# Side-chain recognition between a minibinder and lumazine synthase

The target was bacterial 6,7-dimethyl-8-ribityllumazine synthase.

Target sequence: MNNVLIVHTSWYENYISQMIKVSSKILNNDFKFSIAKAPGAIELAALAKNKLSKNDFVGVIFMGIIIRGETSHYDLVTQETFRSIGSLAENYCDIAIINNVLCVENEKQLIERLEKNTKNNTNALINLIDEKSD

Starting binder sequence: DIDAEVEEMLSIARKFRAEAQAEGPLTDEERQDISNFIKNALSQAEEDGGSPEIIAETRALLAQ

Modelled complex:
Amino acid sequence: MNNVLIVHTSWYENYISQMIKVSSKILNNDFKFSIAKAPGAIELAALAKNKLSKNDFVGVIFMGIIIRGETSHYDLVTQETFRSIGSLAENYCDIAIINNVLCVENEKQLIERLEKNTKNNTNALINLIDEKSD
Amino acid sequence: DIDAEVEEMLSIARKFRAEAQAEGPLTDEERQDISNFIKNALSQAEEDGGSPEIIAETRALLAQ
């Protein structure tokens, strides 16, 4: 059975577990999945690279939450997170790699978007796996 | 650390089960969803070389 890697952050754990619940339910009949936990969003891509070097996966989905308005640090964290995930996706072009790191203005926005974004991105992952199917 | 990664999955599974049980007896769909999640944890533990202890813990949770 084809294996999918879920790589998630340690911050906002109750919301992260909700993302995992949504995604795992969609994946369940066609894929098995493994989970890896990173300290924060900046560490996601490097941890995924480590796991990809050790096991075969057909897809990777990243899960994380970054909330704006706390410091100028938001822009730097967001930019580096997206840069590093993009670099990984280009280097592992035979693997479907989808970014479900939610960058939001506040918790209300997070709650409003969490389920829909996670469903859409999990379906996007499945579609991309099919497109790359080698 | 494989055991730590599997413990993360078990912690999540326990949270899912507790949340569902707070609303009443588990439906068949809820039982299947939780069981499938724990089966994934077991697969990761066995394939990635988890300790006998984490494998036994995972099997016990699956049997509940």
């Amino acid at each position: 059975m084809n294996n999918v890697l879920i790589v998630h952050t340690s911050w906002y754990e109750n919301y992260i577990s909700q993302m995992i619940k949504v995604s795992s339910k969609i994946l369940n009949n066609d894929f098995k999945f493994s989970i890896a936990k990173a300290p924060g969003a900046i560490e996601l891509a490097a941890l995924a690279k480590n796991k990809l070097s050790k096991n075969d996966f057909v897809g990777v989905i990243f899960m994380g939450i970054i909330i704006r308005g706390e410091t100028s640090h938001y822009d730097l964290v967001t930019q580096e997170t997206f840069r590093s995930i993009g670099s990984l996706a280009e280097n592992y072009c035979d693997i479907a790699i989808i970014n479900n790191v939610l960058c939001v203005e506040n918790e209300k926005q997070l709650i409003e978007r969490l389920e829909k974004n996670t469903k859409n991105n999990t379906n996007a992952l499945i579609n991309l796996i099919d497109e790359k199917s080698d | 650390d494989i055991d730590a990664e599997v413990e993360e999955m078990l912690s999540i599974a326990r949270k899912f089960r507790a949340e569902a049980q707070a609303e009443g007896p588990l439906t068949d769909e809820e039982r299947q969803d939780i069981s499938n999640f724990i089966k994934n944890a077991l697969s990761q533990a066995e394939e990635d070389g988890g300790s006998p202890e984490i494998i036994a813990e995972t099997r016990a949770l699956l049997a509940q």

All structures and effects on binding were computed, not measured.

## The ends of the two binder helices

The first mutant carried E5F+K15Q, and the predicted outcome was a decline in binding. On helix 1, E5 had formed a salt bridge with target K51, and K15 a hydrogen bond with target N14. The binder now sat differently, with F5 against target R83 and Q15 grazing target S72. The starting design remained the parent.

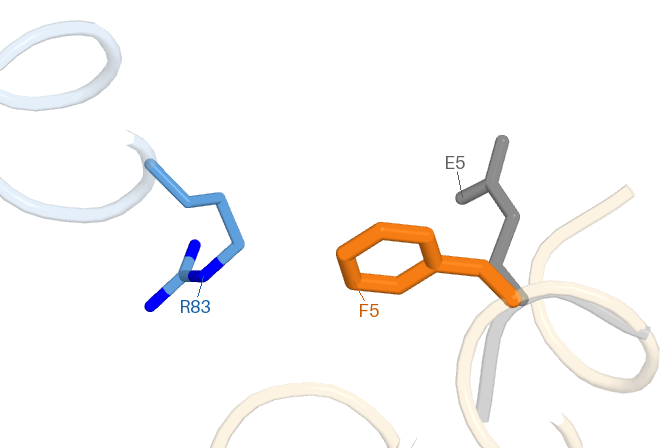
E5F near target R83, with the old binder overlaid on the new pose (old side chain gray, new orange, target residues blue). Dashes in these pictures mark polar contacts in a single prediction; only those that persist from model to model count as bonds in the text.

For M9E+E47D, modelling indicated improved binding. M9 had rested against target F33 and I35, whereas E9 touched only I35. On helix 2, the shorter D47 preserved the salt bridge to target K32. Binder F16 gained contact with target I20, while E8 and Q44 each lost an interaction, so the contacts offered no clear explanation. This mutant became the parent.

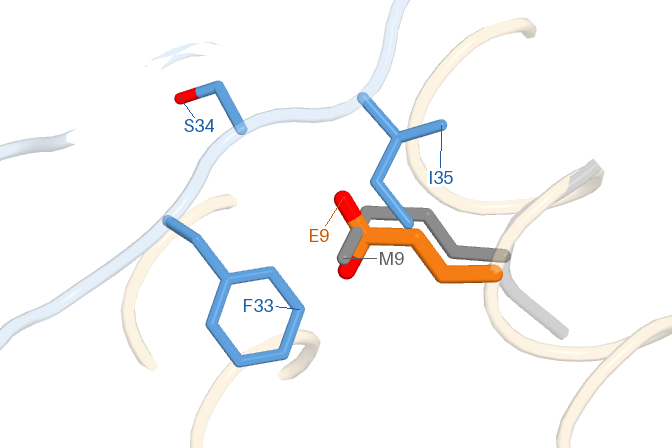
M9E beside target F33, S34 and I35.

## Charged anchors and the hydrophobic patch

E5L+F37I was predicted to impair binding severely, and no reliable complex emerged. In the parent, E5 had paired with target K51, and the F37 ring on helix 2 had covered target I20, S24, F33 and I35. Leucine cannot form a salt bridge, and isoleucine may have covered this largely hydrophobic patch poorly, but their effects could not be separated.

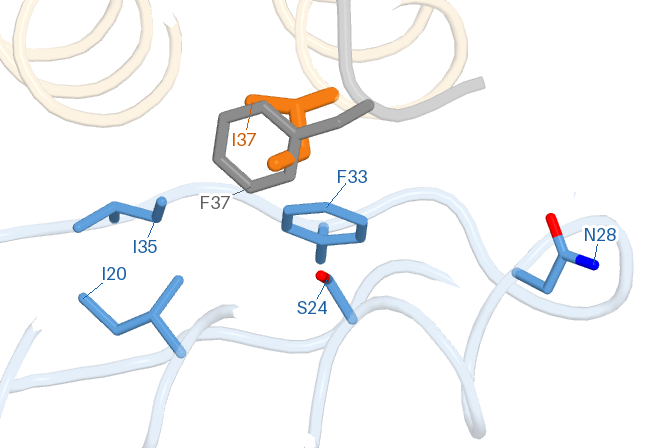
F37I among target I20, S24, N28, F33 and I35.

E29L+D47P greatly weakened predicted binding and left the binder's placement uncertain. It removed the acidic partners of target K25 and K32. Proline, which lacks a backbone hydrogen-bond donor, may also have distorted helix 2.

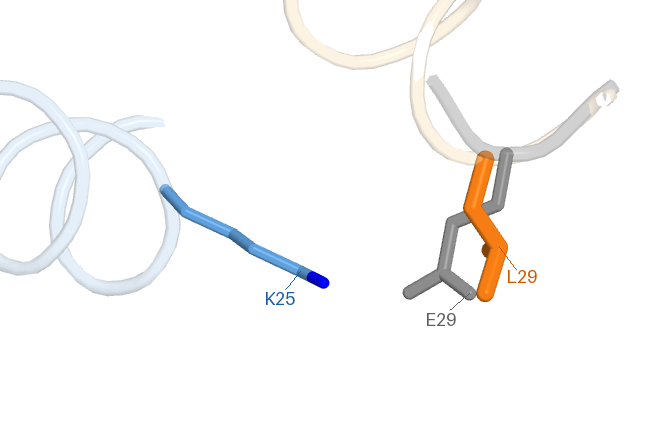
E29L near target K25, with the mutant overlaid on the parent's pose.

Mutant E9D+F37Y was classed as sharply lowering predicted affinity, again without a dependable structure. E9 had touched target I35, which the shorter aspartate might not reach, and tyrosine added a hydroxyl to a ring that had occupied mostly nonpolar surroundings. Either could have been responsible.

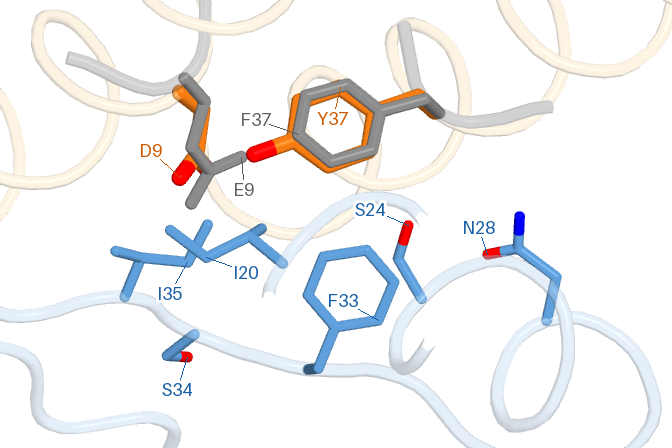
F37Y and E9D with target I20, S24, F33 and I35.

With E5R, the binder was predicted to hold the target less firmly. The salt bridge to target K51 disappeared, R5 found no lasting partner, and the binder adopted another pose. This single mutation suggested that an acid near that lysine helped to position helix 1.

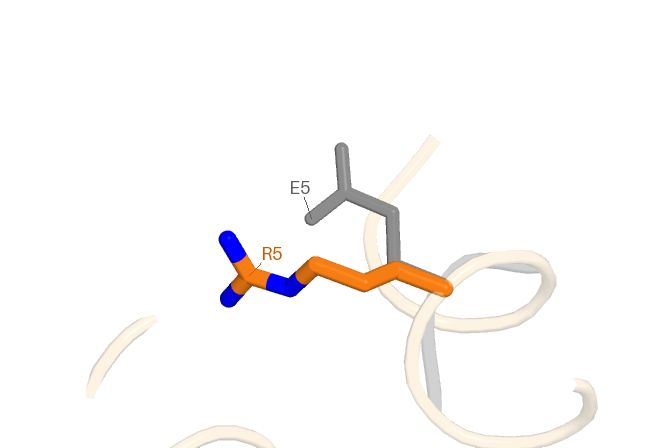
E5R, with the old binder overlaid on the new pose.

## Along the face of helix 1

The next mutation was E8Y, and the predicted result was a large improvement in binding. E8 had offered a salt bridge to target K37. Y8 instead hydrogen-bonded to target H8 and lay against H8, I35 and K37, while binder E19 gained a salt bridge to target K21. A broad ring with a polar tip apparently suited this mixed surface. The mutant became the parent.

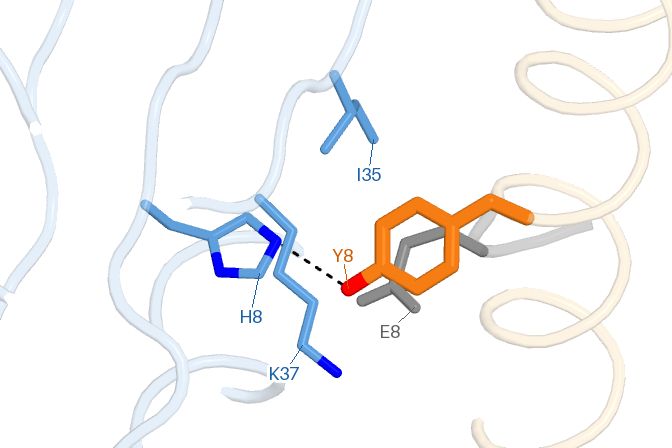
E8Y with target H8, I35 and K37.

For E9A+F16L, the computation returned much poorer binding. A9 lost hold of target I35, and L16 kept target S17 and K21 but not I20. Binder E19 and N36 also parted from target K21 and N28, respectively. New contacts from binder I12 and K15 seemingly could not make up for the two smaller side chains.

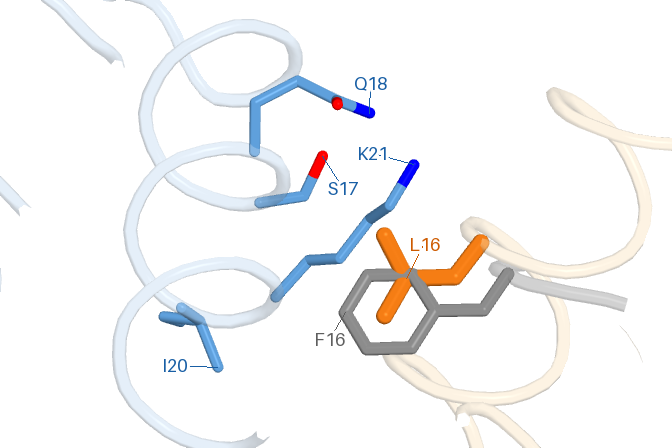
F16L beside target S17, Q18, I20 and K21.

I12L+Q44N was expected to improve binding. I12 had only brushed target I20 and I35, whereas L12 settled against I20. On helix 2, Q44 had skimmed the surface, while N44 hydrogen-bonded to the backbone of target F33. Binder E19 added a hydrogen bond to target Q18, although F16 lost target I20 and F37 lost target I35. Better side-chain geometry at either site may have helped, and both mutations were carried into the new parent.

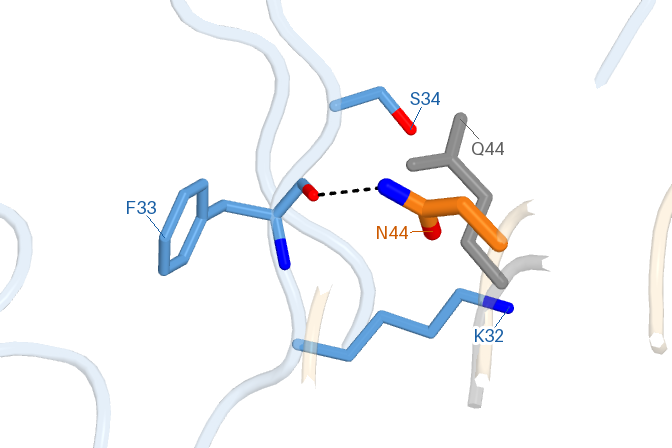
Q44N alongside target K32, F33 and S34.

## Facing the target helix

F16N+N36Y weakened modelled binding. F16 had spanned target S17 and K21, but the small, polar N16 retained only K21. Binder position 36 exchanged target N28 for N29, and E19 lost its hydrogen bond to target Q18. Reduced coverage of the target helix was a plausible cause, though neither mutation was tested alone.

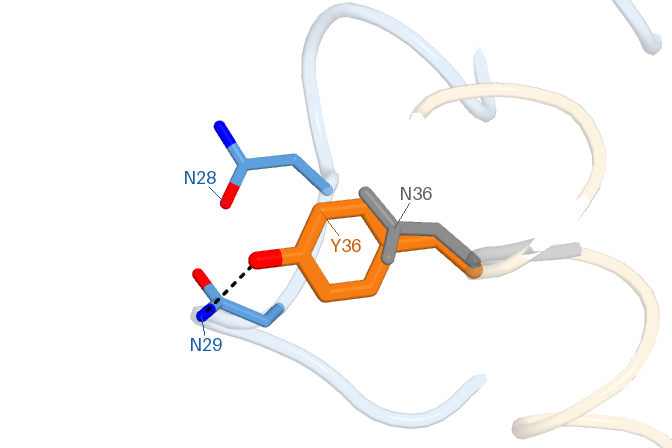
N36Y near target N28 and N29.

Mutant E19L was rated far lower in predicted affinity. Leucine could reproduce neither the hydrogen bond to target Q18 nor the salt bridge to target K21. The binder relocated, bringing L19 against target T71 and H73, which suggested that the glutamate had helped to specify the site.

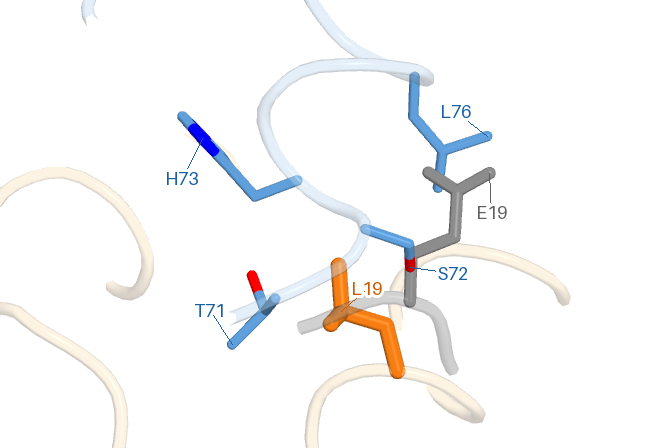
E19L with target T71, S72, H73 and L76, the old binder overlaid on the new pose.

## The target strand and its neighboring helix

With E9M+K15Q, the binder was predicted to hold the target about as firmly as before. Methionine touched target F33 as well as I35, and Q15 hydrogen-bonded to target S17 where K15 had bonded to N14. Binder E5 traded its salt bridge for a hydrogen bond to the backbone of target I35. These exchanges appeared to balance, and the parent was retained.

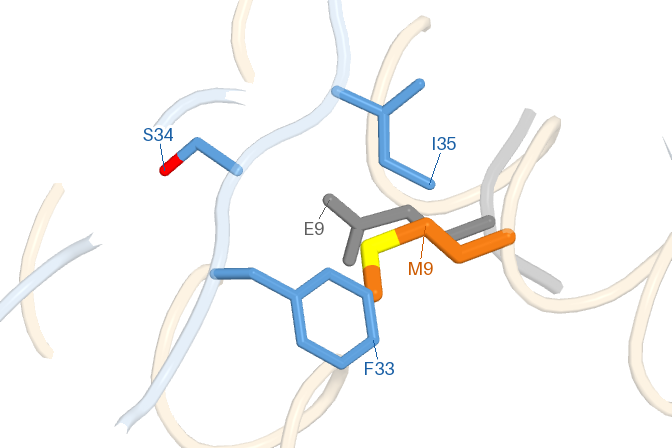
E9M beside target F33, S34 and I35.

Introducing N40W+N44I brought a steep decline in predicted binding, with no trustworthy placement of the binder. Both asparagines had hydrogen-bonded to the backbone of target F33. Replacing their compact amides with hydrophobic bulk probably disrupted this attachment to the strand.

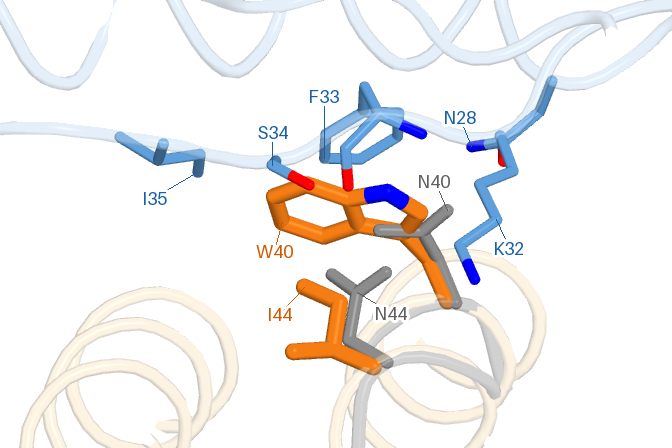
N40W+N44I near target N28 and K32 to I35, with the mutant overlaid on the parent's pose.

For D33F, modelling showed essentially unaltered binding. The aspartate had formed a salt bridge with target K25, whereas the ring lay across target K21, S24 and K25. Binder E29 also lost its bridge to that lysine, and N44 gained contact with target K32. Contact with the lysines' hydrocarbon stems may have offset the lost charge pairs. The mutation was not kept.

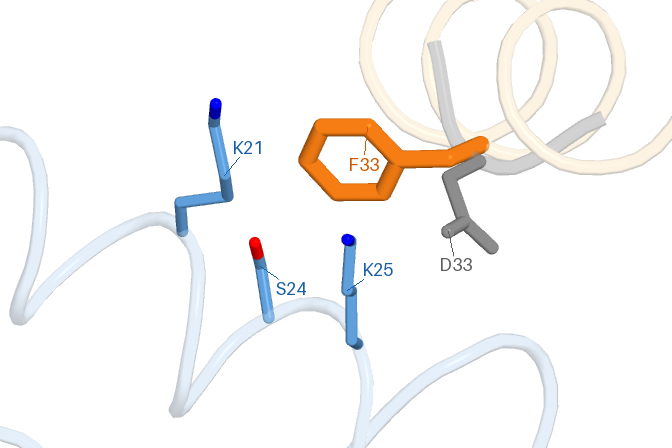
Binder mutation D33F against target K21, S24 and K25.

F16I+N44W was expected to impair binding greatly. W44 kept the backbone hydrogen bond to target F33 and spread over target N3, K32, F33 and S34, and binder L12, E19 and F37 also gained contacts. However, I16 lost target S17, and binder N36 lost target N28. The contacts did not readily explain so large a decline, although every mutant lacking F16 had fared worse.

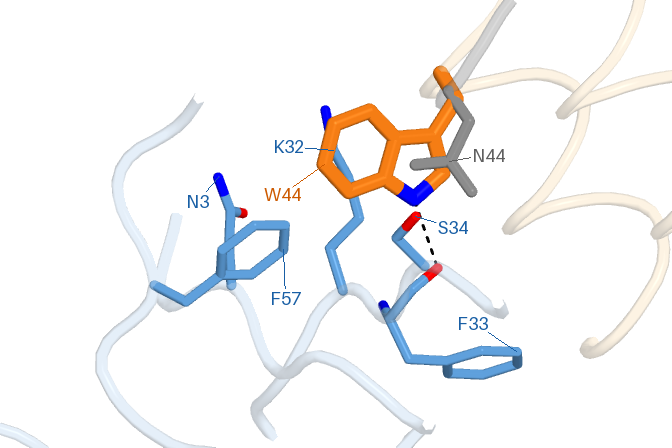
N44W among target N3, K32, F33, S34 and F57.

E5L+F37V weakened computed binding drastically. The binder shifted, so that V37 met target L76 and E80 instead of I20, S24 and F33. L5, unable to pair with target K51, only grazed target Q79 and R83. Binder L12 came away from target I20, and K15 and F16 from target S17. Losing a charged anchor and a central ring together probably unseated the binder.

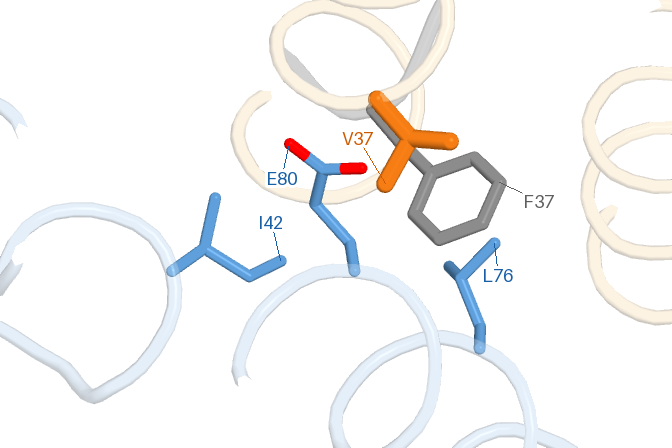
F37V with target I42, L76 and E80, the old binder overlaid on the new pose.

## The interface as a whole

The best design combined E8Y+M9E+I12L+Q44N+E47D. It was predicted to bind far better than the start, with a confidently modelled interface.

Final binder sequence: DIDAEVEYELSLARKFRAEAQAEGPLTDEERQDISNFIKNALSNAEDDGGSPEIIAETRALLAQ

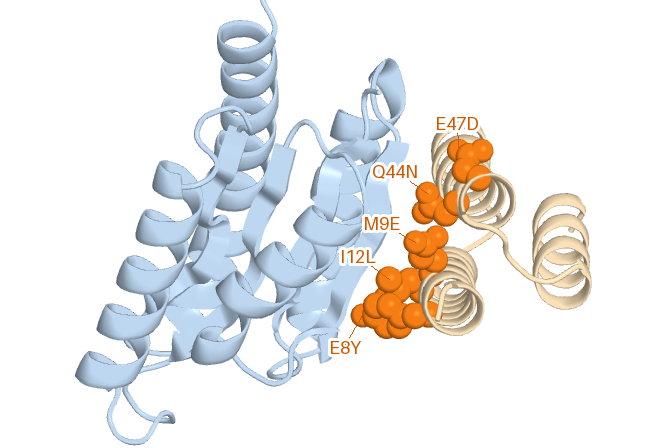
The final complex, with the target pale blue, the binder pale orange and side chains that differ from the start as orange spheres.

The predictions favored a binder with an aromatic and aliphatic center: Y8 against target H8 and I35, L12 against I20, F16 across S17 and K21, and F37 over I20, S24 and F33. Among the retained mutations, only E8Y showed its benefit in isolation.

Around that center, they favored small amides at binder positions 40 and 44 for the backbone of target F33, and acids at 5, 19 and 47 for target K51, K21 and K32, respectively. Single mutations supported the acids at 5 and 19. Binder position 33 accepted aspartate or phenylalanine, and methionine at 9 was tolerated together with glutamine at 15.

The predictions disfavored a charge reversal at 5 and leucine at 19. On the evidence of paired mutations only, they also argued against replacing F16 or F37, putting hydrophobic bulk at 40 and 44, or placing proline in helix 2.